User: What chemical problem does this site on RusA, a crossover junction endodeoxyribonuclease, pose for a nanobody?

Target: MVKIILDAEIPLSPPSVNTYWRANGNRRFITPKGVKFKKDMGYWVKPVMSDKRLKCELTLHFATKRKADIDNFTKAIFDSLVQNGLCVDDEQFDELHIKRGEVIKGGLIKIRVIEI

Starting nanobody: QVQLVESGGGLVQAGGSLRLSCAASGFTLSNYNVGWYRQAPGKQRELVAAINIFGRTNYADFVEGRFTISRGNAKNTVYLQMNSLSVEDTAVYYCATFNLNIYGELISYWGQGTQVTVSS

The two are predicted to dock like this:
Amino acid sequence: MVKIILDAEIPLSPPSVNTYWRANGNRRFITPKGVKFKKDMGYWVKPVMSDKRLKCELTLHFATKRKADIDNFTKAIFDSLVQNGLCVDDEQFDELHIKRGEVIKGGLIKIRVIEI
Amino acid sequence: QVQLVESGGGLVQAGGSLRLSCAASGFTLSNYNVGWYRQAPGKQRELVAAINIFGRTNYADFVEGRFTISRGNAKNTVYLQMNSLSVEDTAVYYCATFNLNIYGELISYWGQGTQVTVSS
Repeated sequence: MVKIILDAEIPLSPPSVNTYWRANGNRRFITPKGVKFKKDMGYWVKPVMSDKRLKCELTLHFATKRKADIDNFTKAIFDSLVQNGLCVDDEQFDELHIKRGEVIKGGLIKIRVIEI
Repeated sequence: QVQLVESGGGLVQAGGSLRLSCAASGFTLSNYNVGWYRQAPGKQRELVAAINIFGRTNYADFVEGRFTISRGNAKNTVYLQMNSLSVEDTAVYYCATFNLNIYGELISYWGQGTQVTVSS
């Protein structure tokens, strides 16, 4: 039996990998934009603290028609789920289904997370 | 040096109350998501209640309004107030903490557990 632990349309624009991470020697750390995004996600993300294997279904509605690689936004989204306590560790995600949606002013993240 | 210690378990009659405490040393608990989990013999561990770093809470369906998770930040402690206990609440209760560091790496700590036994 599947259990849906997040099913939301979140009116936020996630930061890309280029604005989420910043170099510190041979390691990366999260920028202030990344920290803000993770906090803002908390208005939609309940601390379910699932320790099960997870599937994520993700539709990204970018704010503009500018070119964007849809896979550049997944790290910020997954980190926001962990930091808000939807799950314990982003290693729990076994499946990611991601697609581009139509442009929506301000951006929109349509997301569904399922325990498998 | 880093420790997470549960206390407040014990034997209680059905309908009674217990308050569990989860005290941290060596780190600041208010910077972590905190979950109370329980495990009865022969059953899988399950979440009871959680509070994230922003103060939002979540409860398992079986809690049915009987339990309350809260933070005592001045005492570096998280509490679980358990009211209207029934035999089905008998389990070892664990406190666990989770957050990402500035490099996006998981940091987690688990307590050793405290036994709660509800007699009919």

Advisor: The site mixes greasy side chains with charges and exposed backbone across helices, loops and strands. A binder has to cover the nonpolar parts without stranding polar groups away from water. All structures and binding outcomes here come from computation, not experiment. Numbering is sequential along each chain, with no antibody scheme, and each variant is compared with the baseline, the best design so far.

User: What does A to W at position 50, in CDR2, do?

Advisor: The variant is far less likely to bind, by the model. Alanine sits against target P47 and M49, whereas tryptophan yields no reliable placement, suggesting too little room for its rings.

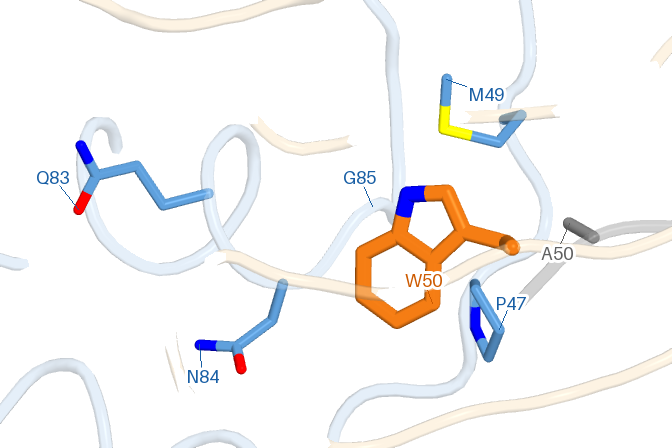
A to W at position 50, with the old side chain gray, the new one orange, and target residues including P47 and M49 blue. Each close-up shows one of several predicted models, with close polar atoms joined by dashes; only those that persist from model to model count as bonds in the text.

User: And N to I at position 33, in CDR1?

Advisor: Predicted binding is about as likely as before. Isoleucine keeps contact with target M49 and adds N84, but gives up hydrogen bonds to the V82 and Q83 backbone, perhaps an even trade.

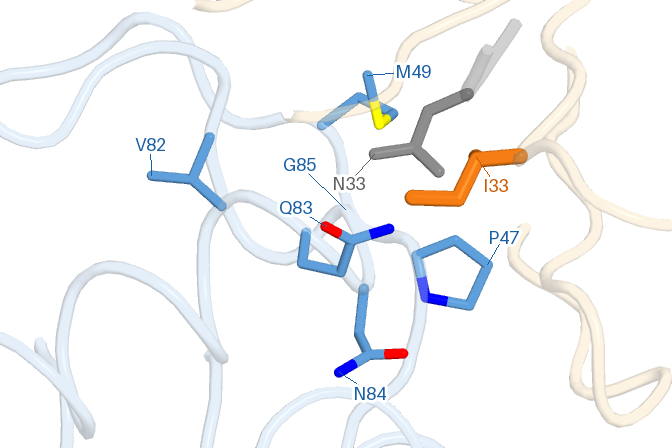
N to I at position 33, near target M49, V82, Q83 and N84.

User: What about A to F at position 50?

Advisor: The model makes binding far less likely. With another aromatic replacing the methyl beside target P47 and M49, no convincing complex forms, which again suggests crowding.

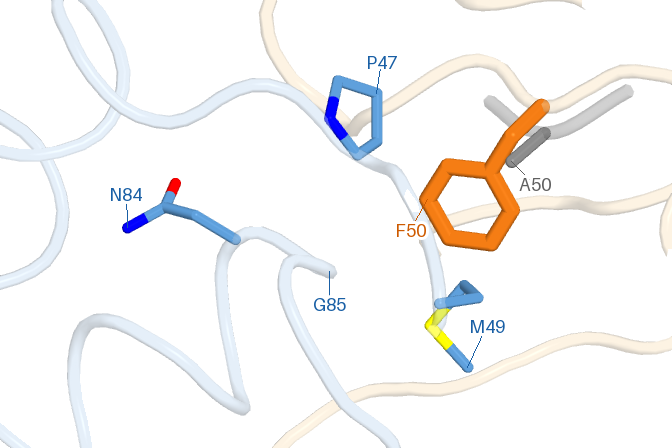
A to F at position 50, beside target P47 and M49.

User: How does N to Y at position 58, in CDR2, fare?

Advisor: It leaves the predicted chance of binding level. The ring extends contact from target P47 to V48, while binder L106 loses target V88.

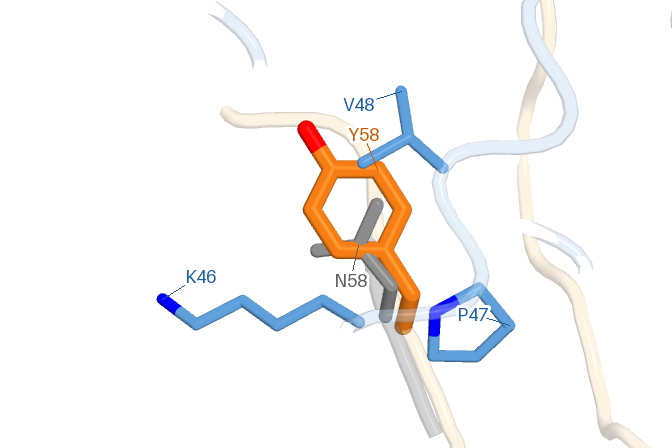
N to Y at position 58, with target P47 and V48.

User: And F to H at position 98, in CDR3?

Advisor: The model sees little difference. Histidine still lies against target M49 and V88, so a more polar ring seems acceptable.

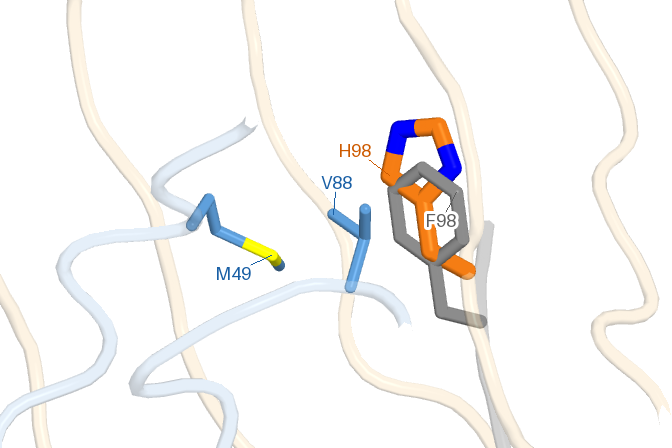
F to H at position 98, with target M49 and V88.

User: What about N to F at position 58?

Advisor: Binding is no more likely, by the model. Like tyrosine, phenylalanine touches target V48 as well as P47, without evident benefit. The starting design remains the baseline.

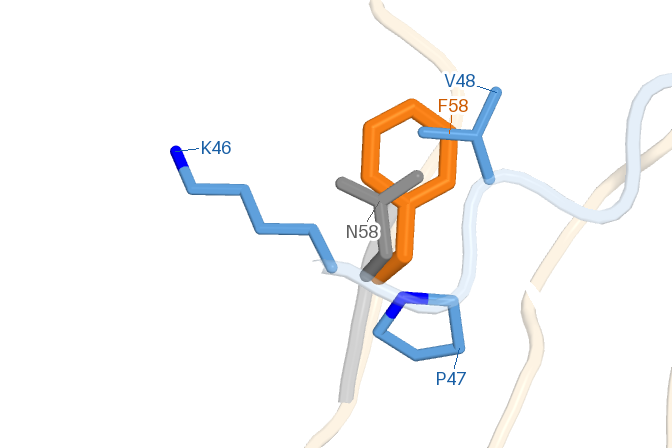
N to F at position 58, near target P47 and V48.

User: And F to L at position 54, in CDR2?

Advisor: The prediction holds steady. Leucine meets target G42 instead of K39 and N84. Binder R56 gains contacts while I53 and L106 lose some, so the shifts may cancel.

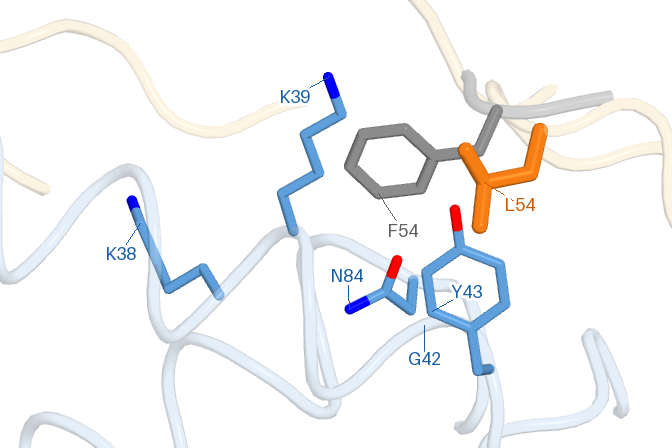
F to L at position 54, with target K39, G42 and N84.

User: What happens with N to T at position 33?

Advisor: This variant is more likely to bind, by the model, and becomes the baseline. Hydrogen bonding moves from the backbone of target V82 and Q83 to that of Q83 and N84, and threonine rests against N84. Binder N52 also gains bonds to the target backbone at G42 and V45, though some other CDR2 contacts go. Threonine is branched like isoleucine, so its hydroxyl plausibly makes the difference.

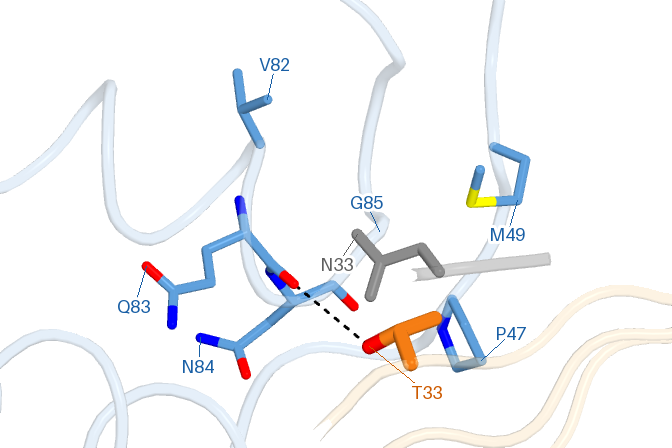
N to T at position 33, near target V82, Q83 and N84.

User: And I to R at position 102, in CDR3?

Advisor: Modelled binding is about equally likely. Both residues touch target F29 and bond to I30 backbone to backbone, an interaction that needs no particular side chain.

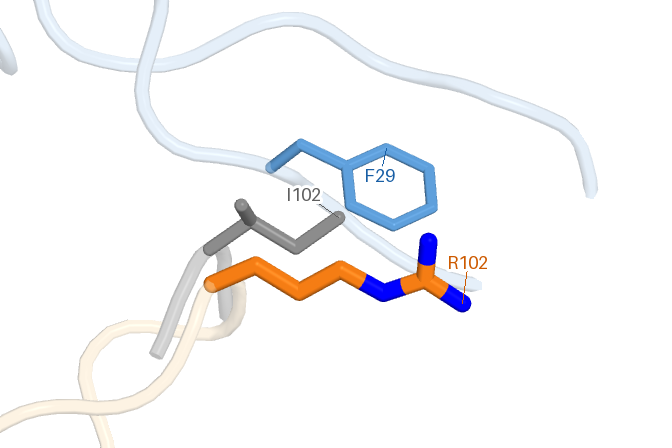
I to R at position 102, beside target F29.

User: What about N to W at position 52, in CDR2?

Advisor: Binding becomes far less likely in the model, which finds no dependable arrangement. Asparagine bonds to the backbone of target G42 and V45 beside P47, a fit that bulky tryptophan probably cannot reproduce.

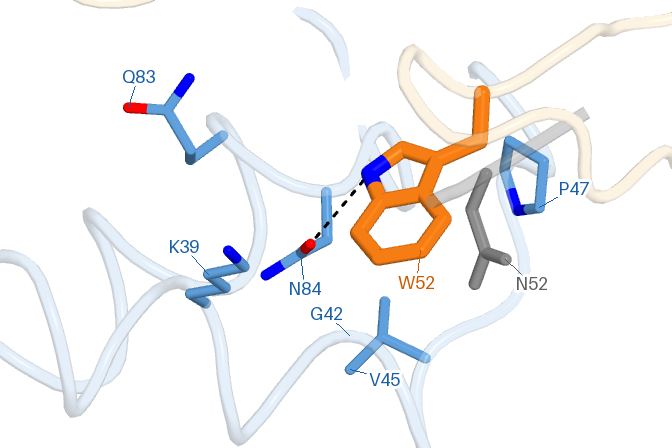
N to W at position 52, with target G42, V45 and P47.

User: And N to L at position 99, in CDR3?

Advisor: The predicted outlook is much the same. Asparagine only grazes target Q83 in this baseline, and leucine finds no lasting partner. Binder T33 loses its bond to Q83 at no apparent cost.

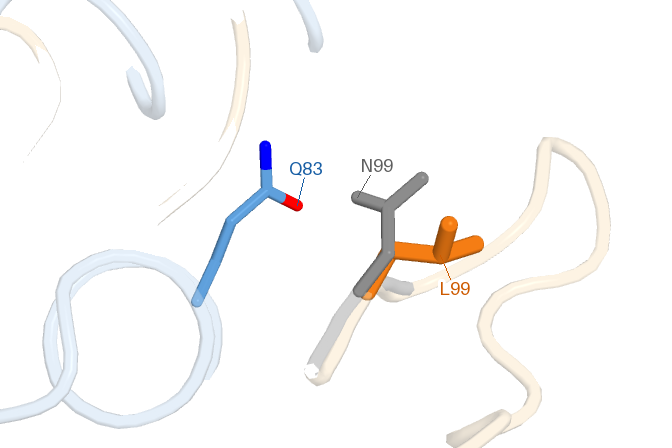
N to L at position 99, near target Q83.

User: How does Y to I at position 103, in CDR3, fare?

Advisor: By the model, it is more likely to bind, and the substitution is carried forward. Tyrosine lies against target R27 and F29, while isoleucine merely brushes W21 and R28, and binder I102 loses its backbone bond to target I30. Elsewhere, binder A50 regains target M49, N52 reaches target N84, and N58 trades contact with target V48 for a bond to the P47 backbone. The benefit may therefore come from how CDR2 settles.

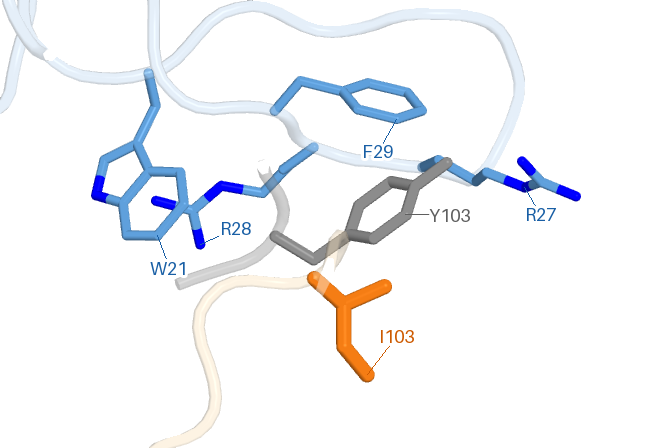
Y to I at position 103, with target W21, R27, R28 and F29.

User: What about N to D at position 52?

Advisor: The model rates this variant far less likely to bind and cannot place it with confidence. Aspartate matches asparagine in size but lacks its hydrogen bond donor. It would probably face the backbone carbonyls of target G42 and V45 with a negative charge.

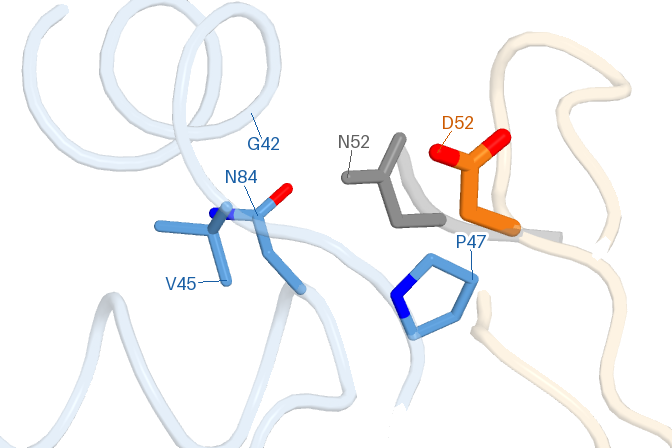
N to D at position 52, near target G42, V45, P47 and N84.

User: And I to F at position 102?

Advisor: That is less likely to bind, by the model. Either residue touches target F29, but binder T33 and A50 lose target M49, and N52 loses target N84. The rigid ring may shift the nanobody away from those contacts.

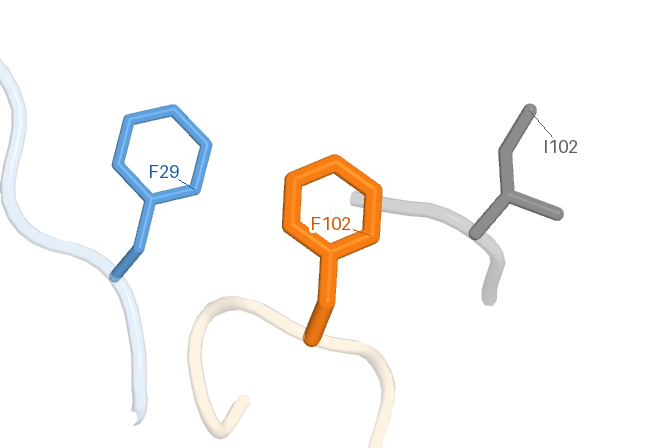
I to F at position 102 beside target F29, with the old binder laid onto the new pose.

User: What does I to R at position 102 do on this baseline?

Advisor: It leaves predicted binding about as likely. Contact with target F29 gives way to a positive charge near target R27. The contacts do not explain why this goes unpenalized, and isoleucine stays.

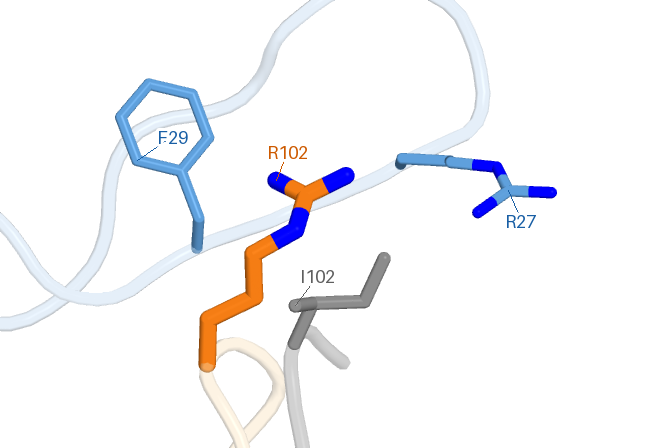
I to R at position 102, with target R27 and F29.

User: And F to S at position 54?

Advisor: Binding is more likely, by the model, so serine joins the baseline. It keeps contact with target G42 and Y43 and adds a hydrogen bond to the K39 backbone. The binder's own backbone also gains bonds, from N31 to target Q83 and from I53 to target K39. A small polar residue may allow a closer fit than phenylalanine or leucine.

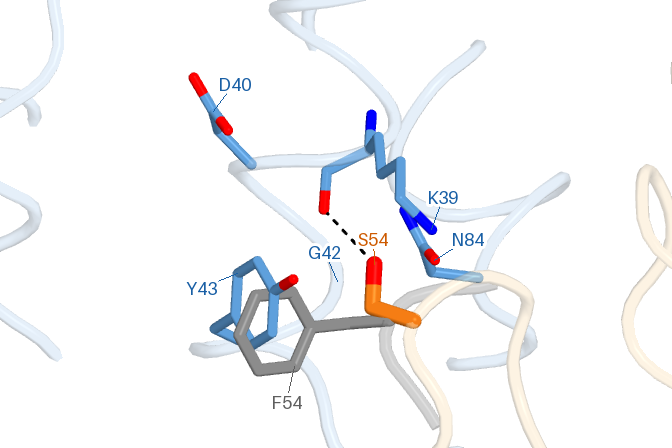
F to S at position 54, near target K39, G42 and Y43.

User: What about G to R at position 35, in CDR1?

Advisor: The model finds this far less likely to bind. Glycine hardly reaches target M49, whereas arginine presses against it. Although CDR2 gains contacts, binder T33 loses target M49 and G85, and N31 loses its bond to target Q83. The long, charged side chain may displace CDR1.

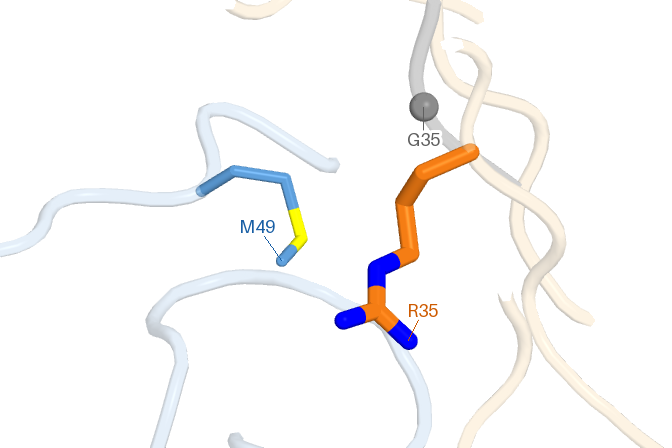
G to R at position 35, beside target M49.

User: Which design comes out best overall?

Advisor: It combines N to T at position 33, Y to I at position 103 and F to S at position 54. By the model, it is far more likely to bind than the start, and its interface is confidently predicted.

Final nanobody: QVQLVESGGGLVQAGGSLRLSCAASGFTLSNYTVGWYRQAPGKQRELVAAINISGRTNYADFVEGRFTISRGNAKNTVYLQMNSLSVEDTAVYYCATFNLNIIGELISYWGQGTQVTVSS

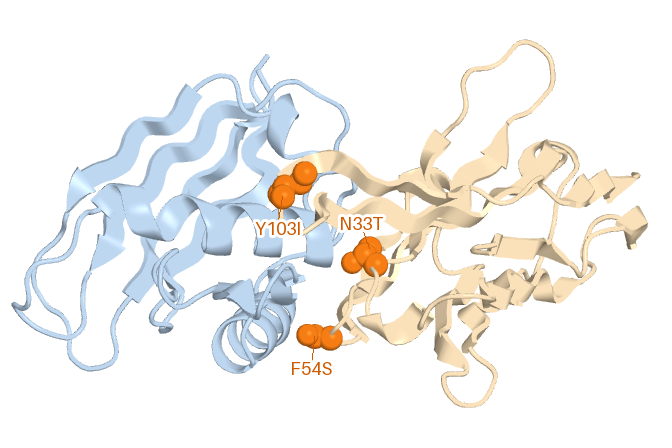
The final complex, with the target pale blue, the binder pale orange and the substituted side chains as orange spheres.

User: So what does this target want from a binder?

Advisor: The predictions favor compact polar side chains that hydrogen bond to the target's backbone: binder T33 to Q83, N52 to G42 and V45, and S54 to K39. Binder R56 and N58 extend that network.

Nonpolar contacts complete the modelled interface. Binder L47, A50 and F98 surround target M49, L100 meets target V82, and I102 lies against target W21 and F29. Isoleucine is preferred to tyrosine at 103, while aromatics at 58, histidine at 98 and arginine at 102 are tolerated without gain.

The predictions argue against aromatics at 50, tryptophan or aspartate at 52, arginine at 35 and phenylalanine at 102. Overall, they favor well-placed hydrogen bond donors over added bulk.